The target is a PepSY-like beta-lactamase inhibitor from Chitinophaga.

Target sequence: MKKHLRLPRFTKRILPLALLATFWMTKAMAAPDERLLSQFNHAFPGAEYIRWTEDQGFDIVSFTWNDTPCRIWYDKDGVLVYSLRYRQESELPLKVQLAINRKYNEKHVEGFVELTNRSGITYEVMLSDDKKYFMISATAYGDVSLKYTLRKQE

Starting minibinder sequence: MIKLTEKEISKINWKIFQIFKELKAAVKVAAGKNGDPNADLIVKKLDSIEKKIFEIVGKFKKPD

Folding the sequences together gives this model.
């Protein structure tokens, strides 16, 4: 009879070792689960330089797809909750480009990132001229707002 | 002393911008869908740090 090994008391005494073993096994097998991996490979055929990490209960994948660096955060249910895509300047939607050109005439686009979250898609754009950098945010509908400027050193 | 062209500074600043976008993303994702006033404060601090780094990088510009 090992009734005294009753699970609550026995498990409490070995819990630190069991937690370490469970943590080690989980870390050693730190690939995303097979369902998420299959879902990812279907969504992004031909993705290159794929690197998975885990942080704070999120599965995070960094990769290049169609020459575009991307990073995606998946929650524990495999749902995309955030993404960043570093697209070429020429890939800004036309409506967004026109709206930016109207407010920031003759500014150079240093680059932009396409940000997707639960609220939708926004574009975070760095512009410059001879004197300043302009950090702006734009919606897909062409609503452009200034976040801040930074003066260049003379 | 290292001196950089305007073009080199802009490339560095673009990389810094990308890094800070990823840092802010991590904070916002951790805050979840309900939002978090502490996450908003952290994002504001990251913005301040980013600006300071841009200013430091700018000091390496070649004189005209």

All structures and binding changes described here are computed predictions, not measurements.

Round 1 makes the edit F17Y in the binder's first helix, where Phe17 rests against target Glu124 and Met126. Judged against the starting design, the first incumbent, F17Y confers greatly diminished predicted binding. The variant cannot be placed reliably on the target. The added hydroxyl probably finds too little room, or no polar partner, in a partly hydrophobic site. Phe17 stays.

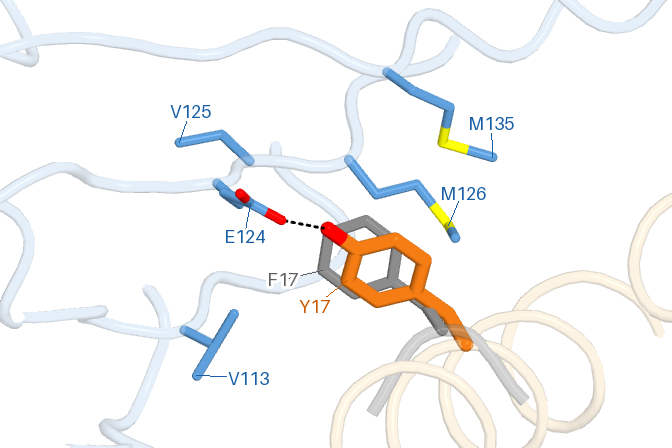
F17Y near target Val113, Glu124, Met126 and Met135, with the old side chain gray, the new one orange and target residues blue. Here and below, any dashes link polar atoms that lie close in one sampled model; some don't hold up in repeat predictions, and the text doesn't count them.

Round 2 tests A25S, further along that helix, where Ala25 lies against target Trp73 and Tyr82. The variant looks like a better binder than the incumbent in the prediction. Ser25 keeps both contacts and hydrogen-bonds to Tyr82, while binder Ser10 gains a hydrogen bond to target Glu110. Adding a polar contact with little extra bulk may account for the gain. A25S is carried forward.

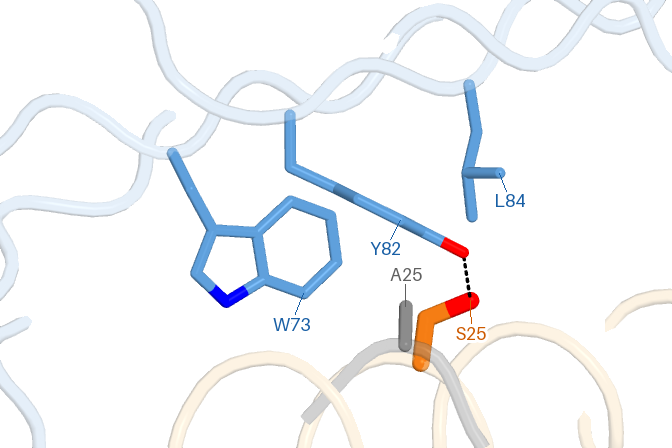
A25S beside target Trp73, Tyr82 and Leu84.

Round 3 combines K21M and A30V. Binder Lys21 touches target Leu84 and forms a salt bridge with Glu124, but also sits near the like-charged Lys147; Ala30 touches target Gln56. The pair is expected to leave the strength of the complex about unchanged. Met21 contacts Leu84, Val113 and Glu124, and Val30 still meets Gln56. Losing the salt bridge may be offset by relief of the repulsion. Neither edit is kept.

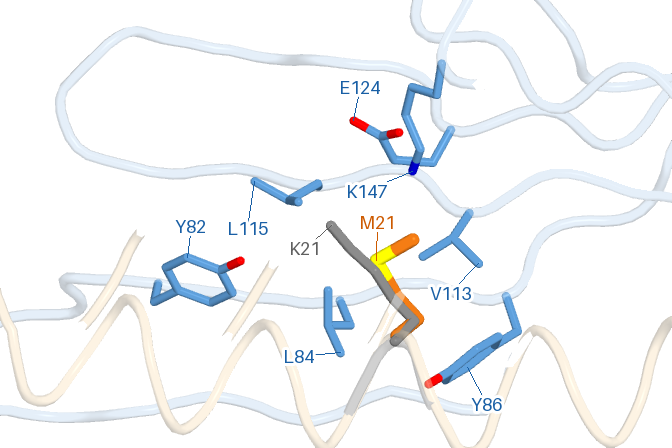
K21M among target Leu84, Val113, Glu124 and Lys147.

Round 4 introduces Q18H. Binder Gln18 lies along target Tyr86, with a backbone hydrogen bond to it. Judged against the incumbent, Q18H confers much weaker modelled binding. No dependable pose emerges. A rigid ring may fit poorly where a flexible chain lay against the tyrosine, and Gln18 remains.

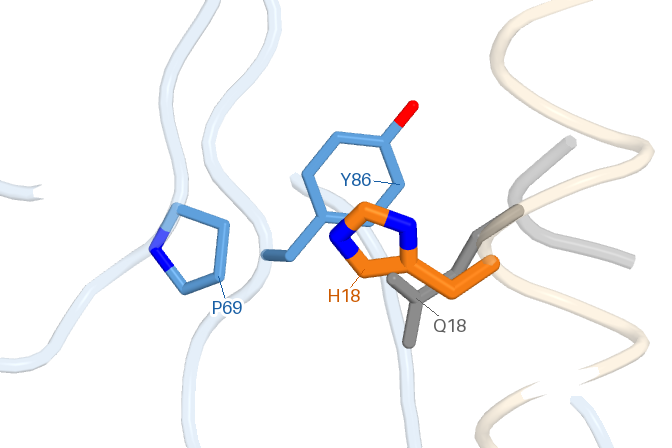
Q18H next to target Pro69 and Tyr86.

Round 5 pairs Q18M with E22D. Like Gln18, binder Glu22 touches and hydrogen-bonds to target Tyr86, and it also forms a salt bridge with Arg71. The double variant looks like a better predicted binder than the incumbent. Met18 and Asp22 preserve these interactions, and binder Lys21 now reaches Tyr86 too. A flexible hydrophobic chain and a shorter acid may seat the helix more snugly, though their contributions cannot be separated. Both are carried forward.

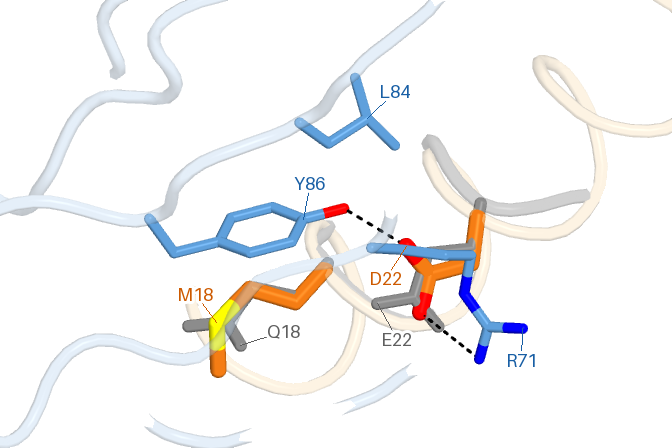
Q18M and E22D with target Arg71, Leu84 and Tyr86.

Round 6 tests V29S near the end of the first helix, where Val29 nestles among target Phe58, Trp73 and Tyr82. The edit is expected to weaken the complex severely. The binder's placement becomes uncertain, probably because a small polar residue cannot replace valine's hydrophobic contact with these aromatic rings. Val29 stays.

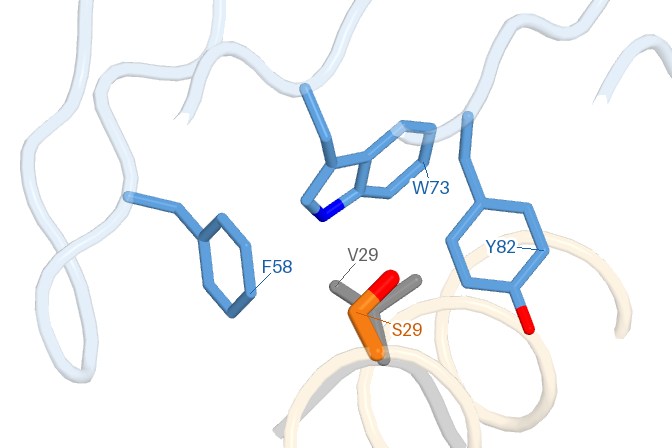
V29S facing target Phe58, Trp73 and Tyr82.

Round 7 makes K59A in the binder's second helix, where Lys59 only grazes target Gln153. Judged against the incumbent, K59A confers essentially no change in predicted binding. Ala59 is just as peripheral, suggesting that the lysine contributes little. The edit is set aside.

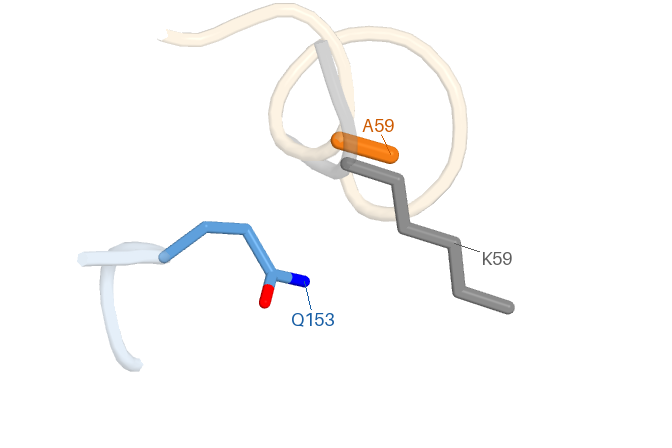
K59A near target Gln153.

Round 8 introduces K21N. Binder Lys21 now touches target Leu84 and Tyr86, still bridging to Glu124 and lying near Lys147. The variant looks like a better binder than the incumbent, as modelled. Asn21 contacts Tyr86 and Val113, and binder Trp14 gains contacts with target Arg87 and Gln88, including a hydrogen bond to the latter. Binder Glu6 loses its packing against target Lys152, and Ser10 its hydrogen bonds to target Glu110 and Tyr133. Methionine also removed the charge, without benefit in its paired test, so asparagine's shorter, polar chain may be what lets the helix settle differently. K21N is carried forward.

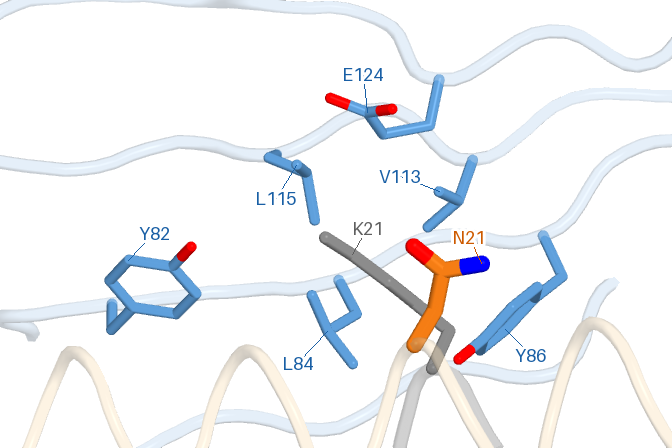
K21N among target Leu84, Tyr86, Val113 and Glu124.

Round 9 tests A26L, where binder Ala26 just brushes target Trp73. The edit is expected to leave the complex about as stable as the incumbent's. Leu26 makes no closer contact, and binder Ser25 loses a contact with target Leu84. The extra bulk probably points away from the interface, and it is not retained.

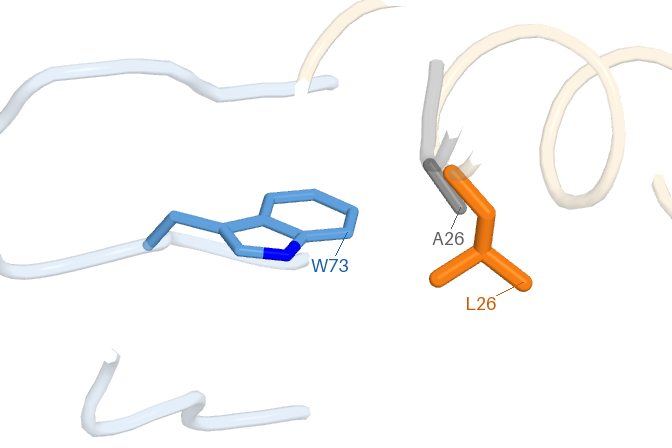
A26L near target Trp73.

Round 10 combines the reversion S25A with F54L. Binder Ser25 touches target Trp73, Tyr82 and Leu84, while Phe54, in the second helix, touches target Tyr148 and Leu150. Judged against the incumbent, the pair confers no appreciable change in computed binding. Ala25 keeps the same neighbors, and Leu54 retains only Leu150. Ser25 no longer shows its hydrogen bond to Tyr82 in the incumbent, so small size may now matter more than the hydroxyl. Neither edit is kept.

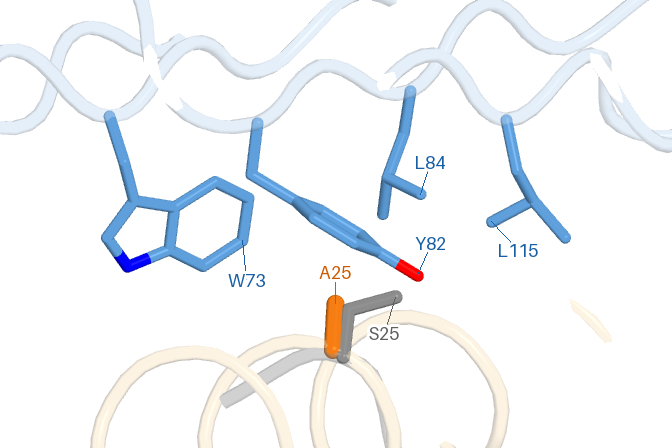
S25A with target Trp73, Tyr82, Leu84 and Leu115.

Round 11 makes S48A, at a second-helix position with no lasting target contact. The variant looks like neither a better nor a worse predicted binder than the incumbent. Ala48 also stays clear of the target. Binder Lys61 loses its hydrogen bond to the backbone of target Gln153, apparently at little cost. Ser48 remains.

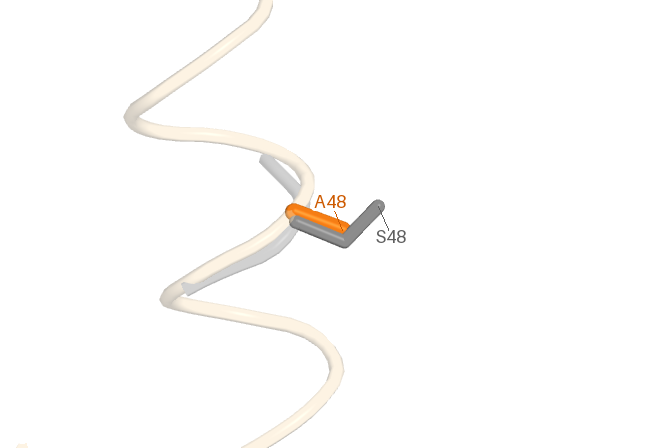
S48A, with no target residue close enough to be drawn.

Round 12 pairs V29S with K61N. Binder Val29 contacts target Phe58, Trp73 and Tyr82, and Lys61, in the binder's tail, touches target Gln153 and hydrogen-bonds to its backbone. The pair is expected to weaken the complex greatly. No reliable binding arrangement is found. V29S alone did the same earlier, so it is the likely cause, and K61N's own effect is unknown. Both are dropped.

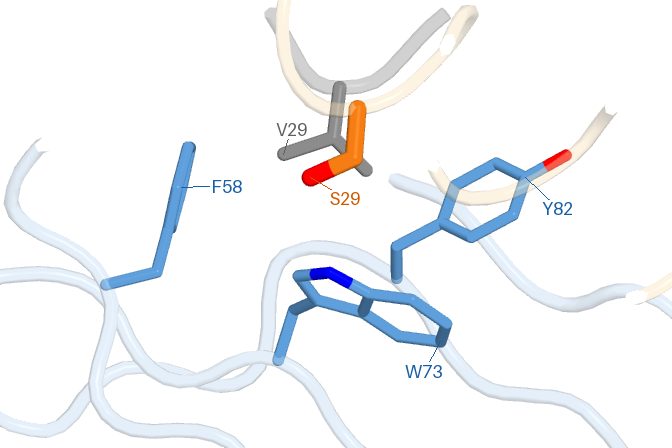
V29S with target Phe58, Trp73 and Tyr82.

Round 13 tests A26G, again where binder Ala26 skims target Trp73. Judged against the incumbent, A26G confers about the same predicted binding. Gly26 remains at the fringe of the interface. With leucine and glycine both tolerated, size seems unimportant here. Ala26 stays.

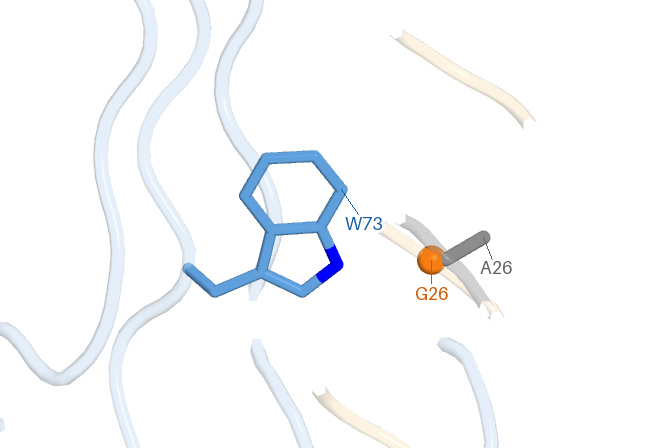
A26G near target Trp73.

Round 14 combines D47K and E55L in the second helix. Asp47 forms a salt bridge with target Lys147, and Glu55 lies against target Leu150. The variant looks like a far worse binder than the incumbent in the prediction. Its pose cannot be established. Turning an attraction to Lys147 into a repulsion is a plausible cause, but neither edit is tested alone. Both are discarded.

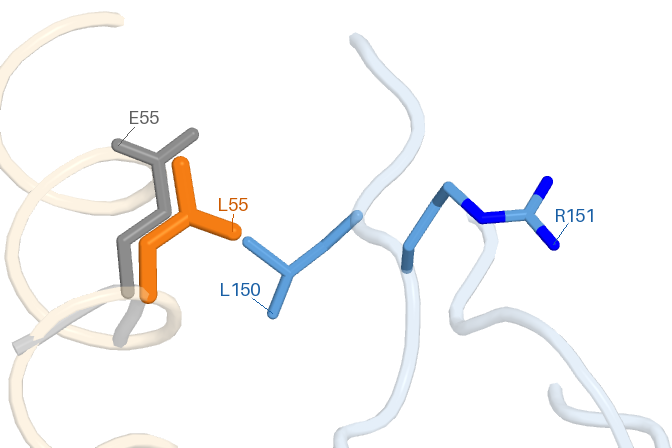
E55L near target Leu150 and Arg151, with the variant laid onto the earlier design's pose.

Round 15 introduces K51T, where binder Lys51 lies against target Tyr148. The edit is expected to weaken the complex substantially. Thr51 makes only glancing contact with Tyr148 and Leu150, and binder Trp14 loses its interactions with target Arg87 and Gln88. Lysine's long aliphatic stem probably covers the ring in a way that short, branched threonine cannot. Lys51 stays.

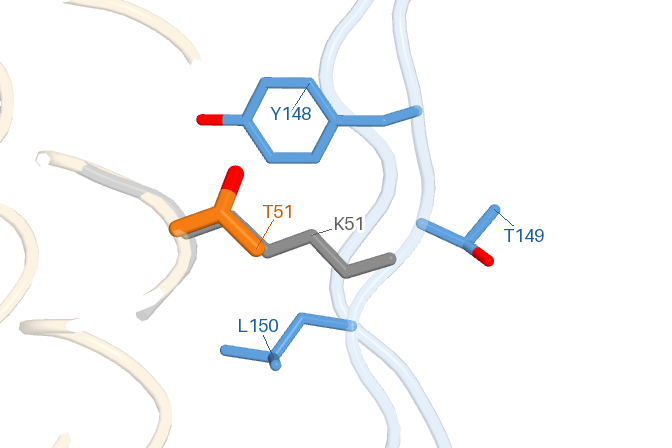
K51T beside target Tyr148, Thr149 and Leu150.

Round 16 tests F17W. Binder Phe17 is now surrounded by target Tyr86, Phe112, Val113, Glu124, Met126 and Met135. Judged against the incumbent, F17W confers sharply diminished modelled binding. Trp17 keeps these neighbors except Phe112. Binder Ser10 regains hydrogen bonds to target Glu110 and Tyr133, but Trp14 loses target Arg87 and Gln88. Taken with F17Y, this suggests a pocket sized for phenylalanine, where a larger side chain displaces the helix. Phe17 is retained.

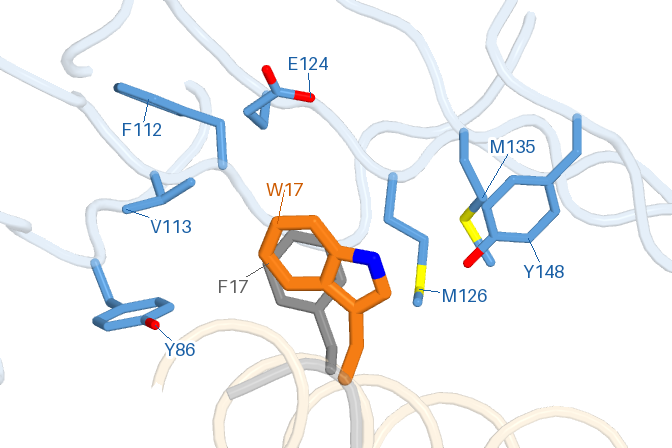
F17W among target Tyr86, Phe112, Val113, Glu124, Met126 and Met135.

Round 17 makes F54Y, where binder Phe54 touches target Tyr148 and Leu150. The variant looks like neither a stronger nor a weaker predicted binder than the incumbent. Tyr54 keeps Leu150 and trades Tyr148 for Met126 and Met135, while binder Glu50 loses its hydrogen bond to Tyr148. These gains and losses may cancel, and Phe54 remains.

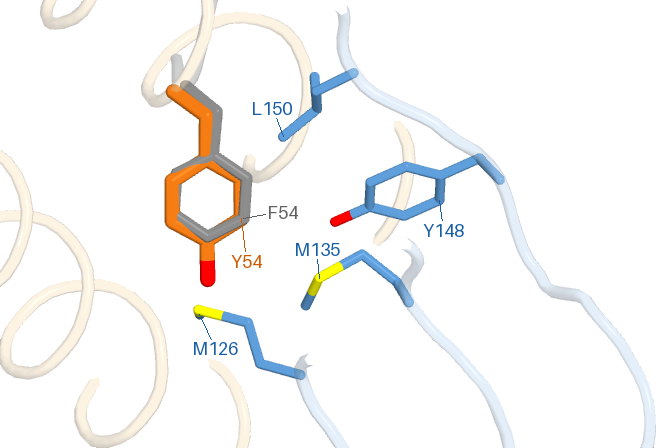
F54Y with target Met126, Met135, Tyr148 and Leu150.

Round 18 tests A30V alone, where binder Ala30 lightly touches target Gln56. The edit is expected to leave the strength of the complex essentially unchanged. Val30 meets Gln56 more fully, but this polar loop residue probably offers little to a hydrophobic side chain. The edit is not kept.

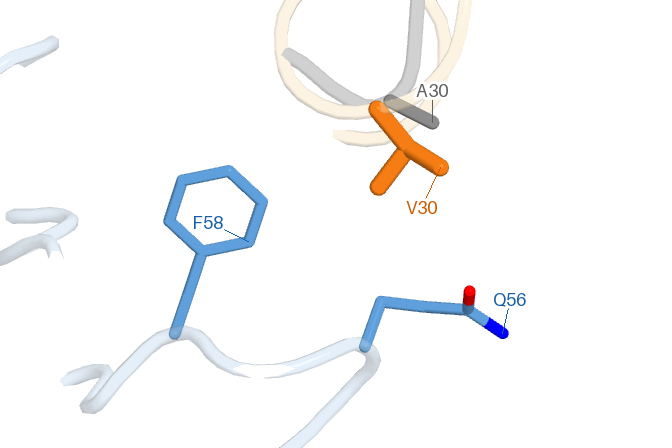
A30V near target Gln56 and Phe58.

The best design overall comes from round 8 and carries Q18M, K21N, E22D and A25S. It is predicted to bind far better than the starting design, with a confidently modelled interface.

Final sequence: MIKLTEKEISKINWKIFMIFNDLKSAVKVAAGKNGDPNADLIVKKLDSIEKKIFEIVGKFKKPD

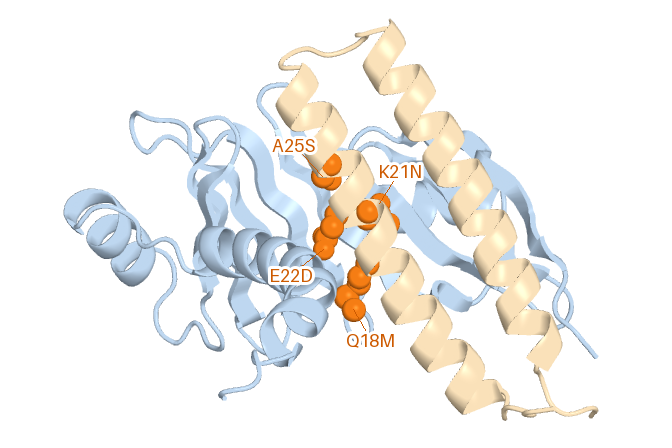
The whole final complex, with the target pale blue, the binder pale orange and side chains that differ from the start as orange spheres.

The predictions favor a binder whose first helix fits closely against the target's strands. They call for phenylalanine at binder position 17, in the pocket around target Val113 and Met126, and hydrophobic valine at 29, against target Phe58, Trp73 and Tyr82. Between these, they favor flexible methionine at 18 together with aspartate at 22, engaging target Tyr86 and Arg71, short neutral asparagine at 21, and a small residue at 25. Binder Trp14 is never edited, but its contacts with target Arg87 and Gln88 appear with one gain and vanish with two large losses.

On the second helix, the predictions favor long-chained Lys51 against target Tyr148 and, less certainly, Asp47 opposite target Lys147. Position 54 accepts phenylalanine, tyrosine and, in a paired test, leucine, while the edits at 26, 30, 48 and 59 make little difference. The changes to avoid are larger aromatics at 17, histidine at 18, serine at 29, threonine at 51, and D47K combined with E55L.